The starting design was a 124-residue nanobody, modelled against an acyl dehydratase from Myxococcia, or possibly one domain of that protein.

Target sequence: MDGPRRGRTHDGRGDETDPARSKRRRRVSDVLNALAEEPELWHLEDYVEALAEGRRLEGGRYVVTEEEILEFGRRFDPQPMHTDPEAAKEGAFGGLVAPGCLTFAIRNALYNQLPVRPALYAGLGLEEMLLPNPVRPGYVLSLRVEVIEARRSKSRPTTGVVQTRQAVLNEDGKTVLTMDAKMIVRARTEE

Starting nanobody: QVQLVESGGGLVQPGGSLRLSCAASGFDVSKYNMAWFRQAPGKEREGVSWLAKKFGWKTYVDSVKDRFTISRHNANNTVYLQMNMLKPEDTAIYYCAASKSPRLSFYAEKYDYWGQGTQVTVSS

Structure prediction before any mutation:
């Protein structure tokens, strides 16, 4: 579990340069700064501890816009409920909703905001993706990650299997996506 | 000069609620990883809740999850711990802590600034 030794705090703002440009570039800078800064690298032992303690990471922030739904829908899932707000009012959801594939893409964006990253040996896949509730324009989405399995490999003790259960939530706490992810993670190298 | 001041502790019945406040001065709470720790009589200090400086990432020790909520209010430079459904086992001195490290840590020795603590007593 040991992170780097204590040191100076640094500011992850990066490339803000000129006051006159900062209003317009602040939106671009906010998007570029949406990624987590210096995530802690987790080895197998960190996941084993998180599992034993029932540790559940919750956070992240993604604002869903109508424009994004329309653009993504036109490109990847051009059904009226994703591309035509007026037609969508007459559909099963009573209004414009995000394509399921967009909700999964947003999960990836949120996942990259995690304050931790695995010492990854290999990804093994995703299981049981469900879309329990629709995603609508204006939703602010967050991610919950819980370790549900973490065990050392007996045949290759330098690695282990980790499985997480993930949920994307709106501001009301309703789940809009669930899935499980399985990976092989490196154990720490002791000195 | 950096200071963290906890408040909001007190005596409460089991099942009750308290909200702890951690008012910071000398630094911006939005730029630090923040945490609550607690220490019951005769026990070692344990982590309770952690709040990352970016994106609102948070976690809780298992014994308090779904009962406690950590939050940050930037306008008044304060971190809160909302404690619901309190149990006698939650009786402890609660400490607010801040870390200069860019990485979120769960261990007390990684935290640089500490408040003096506020007593929470849940009487049966």
């Amino acid at each position: 579990m040991d992170g780097p030794r204590r040191g100076r705090t640094h500011d992850g703002r990066g490339d803000e340069t000129d006051p006159a440009r900062s209003k317009r570039r602040r939106r671009v800078s906010d998007v570029l700064n949406a990624l987590a800064e210096e995530p802690e690298l987790w080895h197998l032992e960190d996941y084993v501890e998180a599992l034993a303690e029932g540790r559940r990471l919750e956070g992240g922030r993604y604002v869903v816009t109508e424009e994004e739904i329309l653009e993504f829908g036109r490109r990847f899932d051009p059904q009226p409920m994703h591309t035509d707000p007026e037609a969508a009012k007459e559909g099963a959801f009573g209004g414009l909703v995000a394509p399921g594939c967009l909700t999964f893409a947003i999960r990836n964006a949120l996942y990259n905001q995690l304050p931790v990253r695995p010492a990854l040996y290999a990804g093994l896949g995703l299981e049981e993706m469900l879309l329990p509730n629709p995603v609508r324009p204006g939703y602010v989405l967050s991610l919950r990650v819980e370790v549900i399995e973490a065990r050392r490999s007996k045949s290759r003790p330098t690695t282990g299997v980790v499985q997480t259960r993930q949920a994307v939530l709106n501001e009301d706490g309703k789940t809009v996506l669930t899935m499980d992810a399985k990976m092989i993670v490196r154990a720490r190298t002791e000195e | 000069q950096v200071q963290l001041v906890e408040s909001g502790g007190g005596l409460v019945q089991p099942g009750g609620s308290l909200r702890l406040s951690c008012a910071a001065s000398g630094f911006d709470v939005s730029k630090y990883n923040m945490a609550w720790f607690r220490q019951a009589p005769g026990k070692e200090r344990e982590g309770v809740s952690w709040l990352a400086k970016k994106f609102g990432w948070k976690t809780y020790v298992d014994s308090v999850k779904d009962r406690f909520t950590i939050s940050r209010h930037n306008a008044n430079n304060t971190v809160y711990l909302q404690m619901n459904m309190l149990k006698p086992e939650d009786t402890a001195i609660y400490y607010c802590a801040a870390s200069k490290s860019p990485r979120l840590s769960f261990y007390a020795e990684k935290y640089d600034y500490w408040g003096q603590g506020t007593q929470v007593t849940v009487s049966s």

Residues are numbered sequentially along each chain, without an antibody numbering scheme. Every structure and change in binding described here came from computer prediction, and none was measured in the lab.

The nanobody's CDR2 loop lay along the target's stretch from Arg56 to Gly60. Its Phe55 and Lys58 made backbone hydrogen bonds to the target's Gly60 and Glu58. Between them, Trp57 covered target residues Leu57 to Gly60, Gln113 to Pro115 and Leu143, and hydrogen-bonded to the Gln113 backbone. In CDR3, Leu104 rested on the target's Pro115, and Phe106 on its Trp42 and Arg55. From the framework, Asp66 formed a salt bridge with the target's Arg56.

## Mutant 1

Changing Lys53 to Arg and Gly56 to Ser in CDR2, with Tyr107 to Lys in CDR3, gave a better predicted binder. Lys53 had only grazed the target's Glu37, whereas arginine formed a salt bridge with it. Position 56 still just brushed the target's Glu58 and Gly59. Lys107 gave up the tyrosine's contact with target Met1 and its hydrogen bond to target Glu49. The salt bridge may have helped, though no substitution was tested alone. This mutant became the working design.

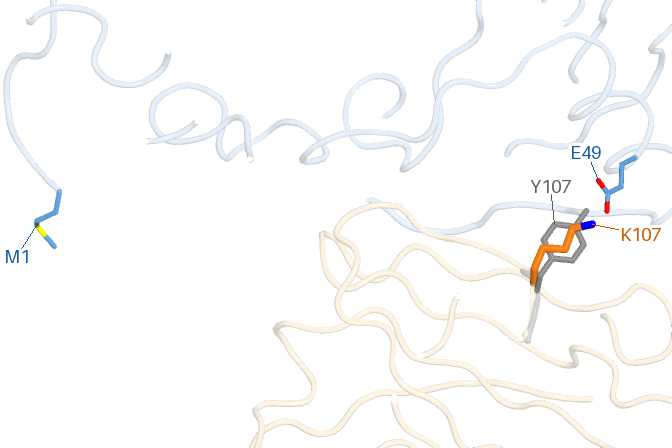
Tyr107 to Lys near the target's Met1 and Glu49, with the old side chain gray, the new one orange and target residues blue. Throughout, dashed lines are the polar contacts of just the one model drawn; the text follows the consensus of the predictions, so the two can differ.

## Mutant 2

With Arg53 to Trp, Arg103 to Asn and Phe106 to His, the nanobody came out far behind in the prediction. It could not be placed reliably, so its new contacts were unknown. The replaced residues had engaged the target's Glu37, Glu40, Trp42 and Arg55. Removing two positive charges beside acidic target residues may have been costly.

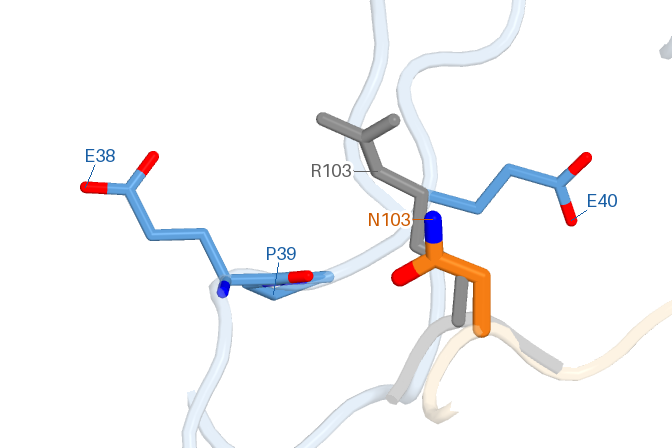
Arg103 to Asn, with the target's Glu38, Pro39 and Glu40.

## Mutant 3

Asp28 to Thr in CDR1, paired with Phe55 to Tyr, left the prediction about level. Position 28 made no lasting contact either way. Tyrosine kept the backbone bond to the target's Gly60 and the packing on its Gln113, as might be expected of so similar a ring. The nanobody shifted and lost the Arg53 salt bridge. Neither substitution was kept.

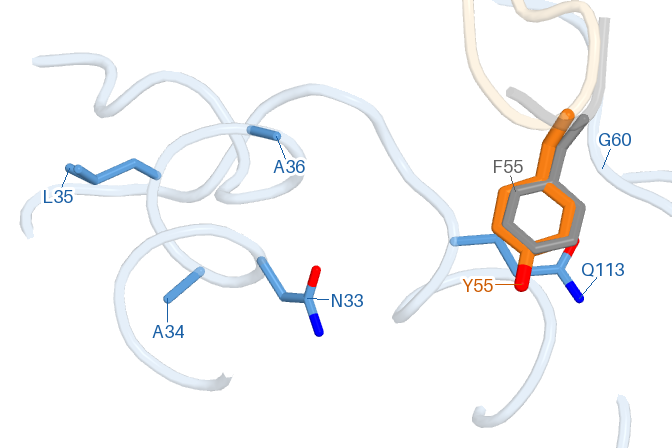
Phe55 to Tyr, with target residues Asn33 to Ala36, Gly60 and Gln113.

## Mutant 4

Trp50 to Tyr, Arg53 to Asn and Pro102 to Ala together came out ahead in the prediction. None of the new side chains held a steady contact, and position 53 gave up its salt bridge with the target's Glu37, which was evidently dispensable. However, the nanobody settled differently. Its Arg103 reached the target's Pro115, while Leu104 packed on target Leu57 and made a backbone hydrogen bond to target Arg55. The benefit probably lay in this reseating of CDR3. All three substitutions entered the working design.

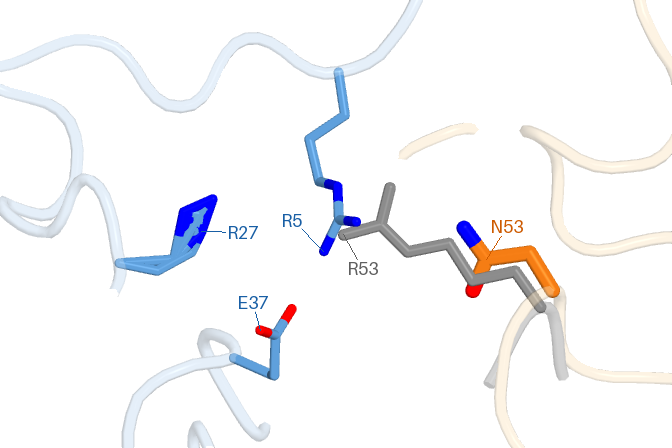
Arg53 to Asn, with the target's Arg5, Arg27 and Glu37.

## Mutant 5

A poorer predicted binder resulted from Val29 to Phe, Trp57 to Val and Lys100 to Thr. Positions 29 and 100 had no stable contacts before or after. Valine at 57 reached only the target's Gly59, Leu114 and Pro115, and the nanobody moved. Too small to cover the indole's patch, and unable to replace its hydrogen bond, valine was the likeliest cause.

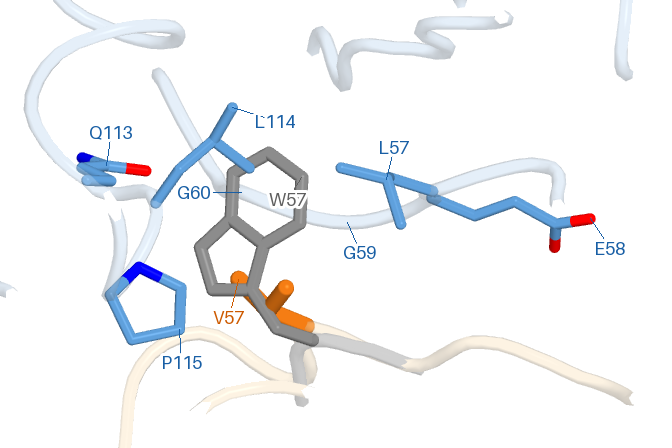
Trp57 to Val, with target residues Leu57 to Gly60 and Gln113 to Pro115.

## Mutant 6

The combination of Gly26 to Met, Trp57 to Asn and Thr59 to Gln fell far behind in the prediction. No trustworthy binding arrangement emerged. Gly26 had not been a contact, but Thr59 had hydrogen-bonded to the target's Arg55 and the backbone of its Arg56. Disturbing those bonds while replacing the broad tryptophan ring with a small amide plausibly undermined the grip of CDR2.

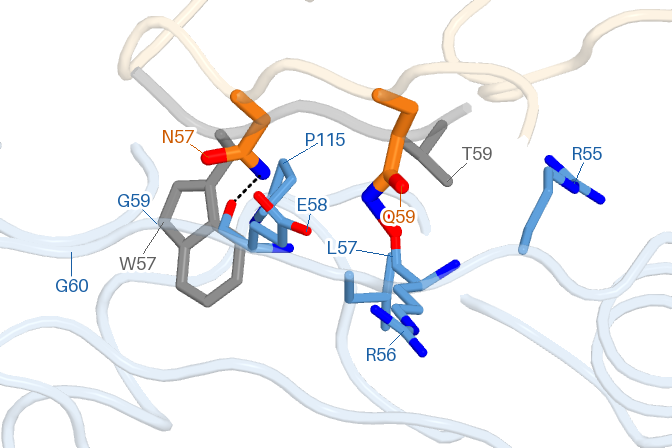
Trp57 to Asn and Thr59 to Gln, with target residues Arg55 to Gly60 and Pro115.

## Mutant 7

Asp28 to Thr, Ser56 to Phe and Trp57 to Phe made a much poorer predicted binder. Position 28 stayed out of contact, and Phe56 hardly met the target. Phe57 covered most of the tryptophan's patch but missed the target's Leu57 and, lacking a ring NH, could not bond to its Gln113 backbone. Since the valine mutant had lost more contacts yet suffered less, bulk at 56 may have contributed too.

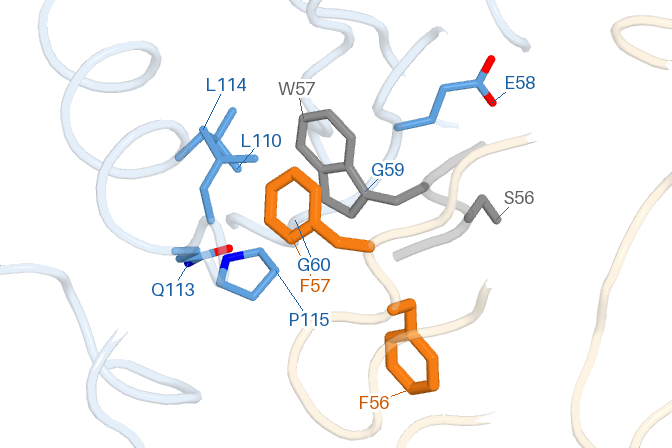
Trp57 to Phe and Ser56 to Phe, with target residues Glu58 to Gly60, Leu110 and Gln113 to Pro115.

## Mutant 8

Two CDR3 substitutions, Leu104 to Ile and Asp112 to His, came out behind in the prediction. Isoleucine kept the leucine's backbone bond and its packing on the target's Leu57, Pro115 and Val116, and added target Trp42. The nanobody's Phe106, though, lost its contact with target Arg55. Position 112 had no steady partner. These small, opposing changes did not clearly explain the decline.

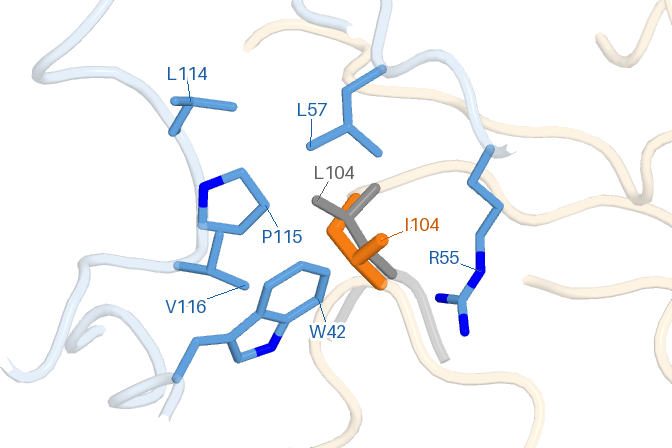
Leu104 to Ile, with the target's Trp42, Arg55, Leu57 and Leu114 to Val116.

## Mutant 9

The nanobody carrying Tyr32 to Arg, Lys58 to Ile and Tyr113 to Glu was a far poorer predicted binder. Ile58 preserved the backbone bond to the target's Glu58 but no longer packed against it. Although positions 32 and 113 made no steady target contact, CDR3 rearranged. Ala102 gained the target's Glu37, but Arg103 left target Pro115, Leu104 lost its backbone bond, and Lys110 lost a salt bridge with target Glu40. The tyrosines may have been supporting the loop.

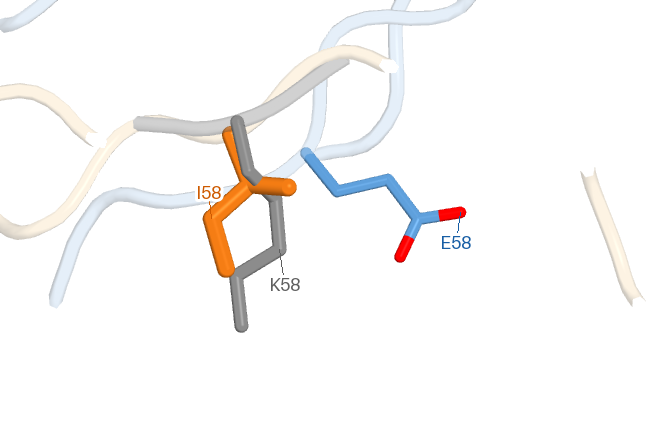
Lys58 to Ile, with the target's Glu58.

## Mutant 10

Tyr32 to Val, Phe106 to Lys and Tyr113 to Phe put the design far behind in the prediction. Its position on the target was too uncertain to read contacts. Of the replaced residues, only Phe106 had steadily touched the target, at Arg55, where a lysine could meet charge repulsion. Altering the two tyrosines was another possible cause.

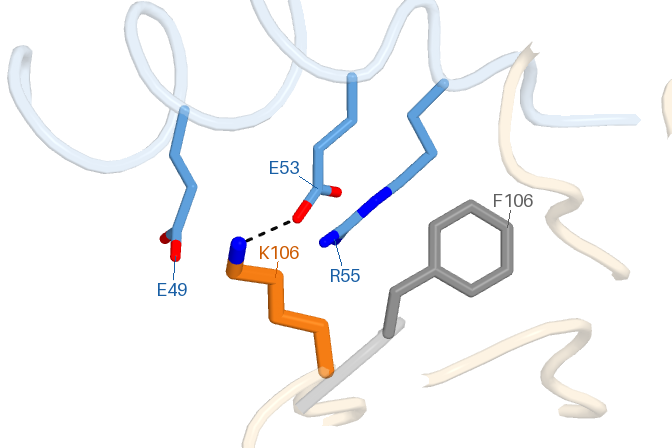
Phe106 to Lys, with the target's Glu49, Glu53 and Arg55.

## Mutant 11

Ser56 to Leu, Phe106 to Tyr and Lys110 to Leu yielded a poorer predicted binder. Leu56 added no real contact, Tyr106 only skimmed the target's Glu53 and Arg55, and uncharged Leu110 could not keep the salt bridge with target Glu40. A new contact between the nanobody's Leu104 and the target's Trp42 apparently did not compensate.

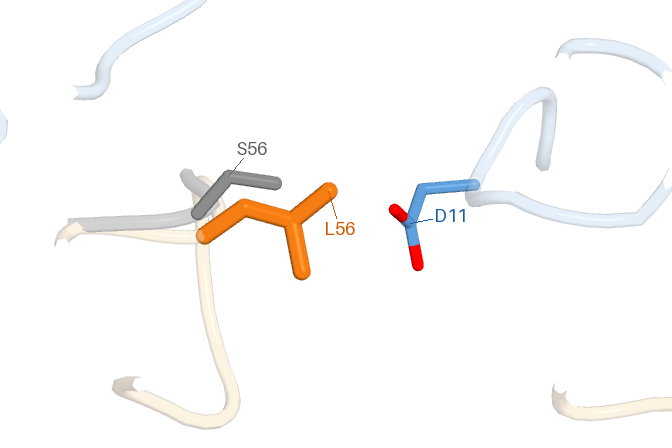
Ser56 to Leu, with the target's Asp11 and the old binder laid onto the new pose.

## Mutant 12

On its own, Asp112 to Glu came out ahead in the prediction. Neither acid held a contact with the target, but the nanobody's Arg103 gained a hydrogen bond to the backbone of target Glu38. The longer side chain presumably acted indirectly, by adjusting CDR3. Glu112 joined the working design.

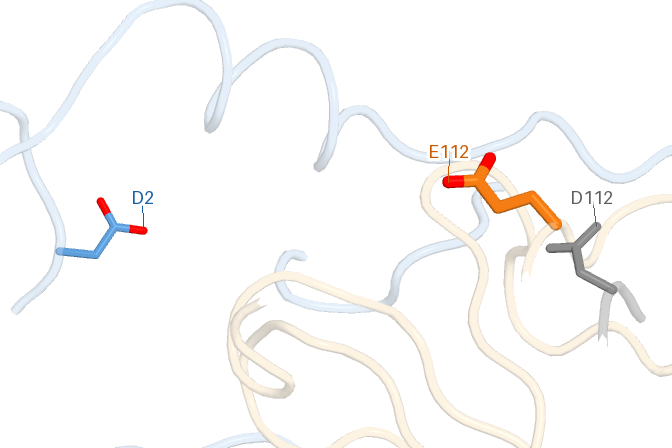
Asp112 to Glu, with the target's Asp2.

## Mutant 13

Restoring two starting residues, through Asn53 to Lys and Ala102 to Pro, produced a much poorer predicted binder. Lys53 packed on the target's Glu37, Pro102 brushed its Glu38 and Glu40, and the nanobody shifted. Arg103 traded its contacts with target Glu38 and Pro115 for a salt bridge to Glu40, close to the like charge of target Arg188. The nanobody's Leu104 lost its backbone bond. Rigid proline or the longer lysine may have undone the earlier reseating of CDR3.

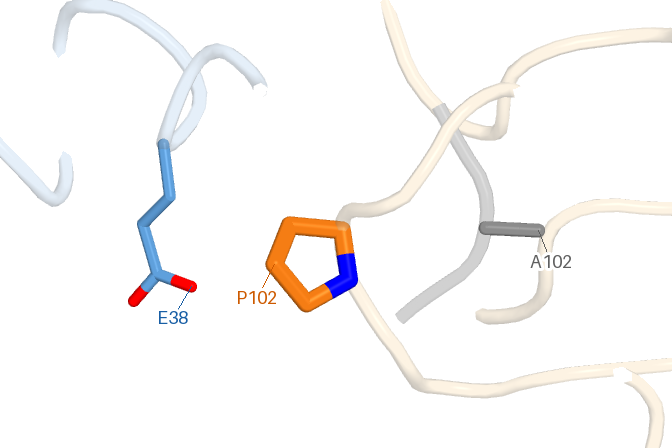
Ala102 to Pro, with the target's Glu38 and the old binder laid onto the new pose.

## Mutant 14

The single substitution Ser56 to Val came out behind in the prediction. Both residues only grazed the target's Glu58 and Gly59, so contacts offered no explanation. Together with the phenylalanine and leucine mutants, it suggested that this part of CDR2 preferred a small or polar residue.

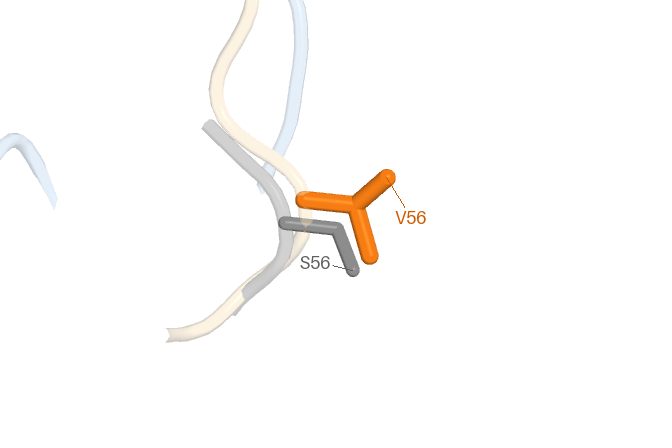
Ser56 to Val, with no target residue near enough to draw.

## Mutant 15

Thr59 to Arg with Leu104 to Phe gave a better predicted binder. Arg59 exchanged the threonine's bonds to target Arg55 and Arg56 for one to the Gly54 backbone, and packed on target Gly54 and Leu57. Phe104 lost the leucine's backbone bond but extended its packing to the target's Trp42 and Leu114, plausibly filling this hydrophobic patch more fully. As the nanobody shifted, its Asp62 gained a salt bridge and a hydrogen bond with target Arg55. Against that, its Phe106 left Arg55, and its Lys65 lost a bond to target Gly54 and approached the positive Arg56. Both substitutions were kept, their separate contributions unknown.

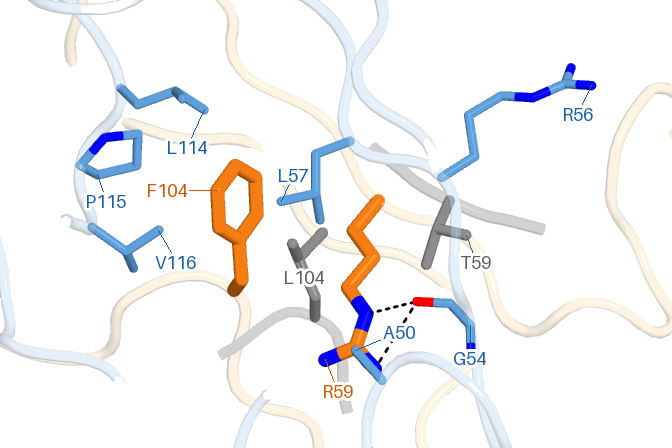
Leu104 to Phe and Thr59 to Arg, with the target's Ala50, Gly54, Arg56, Leu57 and Leu114 to Val116.

## The final design

Mutant 15 was the best overall, a far better predicted binder than the start, with a confidently modelled interface. It carried Trp50 to Tyr, Lys53 to Asn, Gly56 to Ser, Thr59 to Arg, Pro102 to Ala, Leu104 to Phe, Tyr107 to Lys and Asp112 to Glu.

Final nanobody: QVQLVESGGGLVQPGGSLRLSCAASGFDVSKYNMAWFRQAPGKEREGVSYLANKFSWKRYVDSVKDRFTISRHNANNTVYLQMNMLKPEDTAIYYCAASKSARFSFKAEKYEYWGQGTQVTVSS

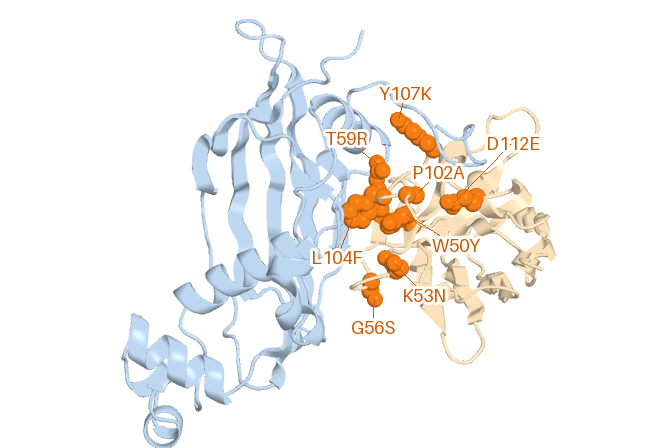
The final complex, with the target pale blue, the binder pale orange and side chains that differ from the start as orange spheres.

The predictions favored a binder whose CDR2 backbone paired with the target's Glu58 and Gly60, and whose large aromatic residues covered the surface around target Leu57, Leu114 and Pro115. On the nanobody, that meant tryptophan at 57, which also donated a hydrogen bond, and phenylalanine at 104, alongside arginine at 59. Phenylalanine or tyrosine served at 55. Around this core, the nanobody's Asp62 and Asp66 met the target's Arg55 and Arg56, while its Lys54 and Arg103 faced the acidic stretch from Glu37 to Glu40.

The predictions also favored serine over valine at nanobody position 56, glutamate at 112, and Asn53 with Ala102, all residues with little direct contact. They argued against larger hydrophobic residues at 56 and against restoring Lys53 with Pro102. They also discouraged replacing Trp57, Phe106 or the tyrosines at 32 and 113, although those were only ever changed in combination with other residues.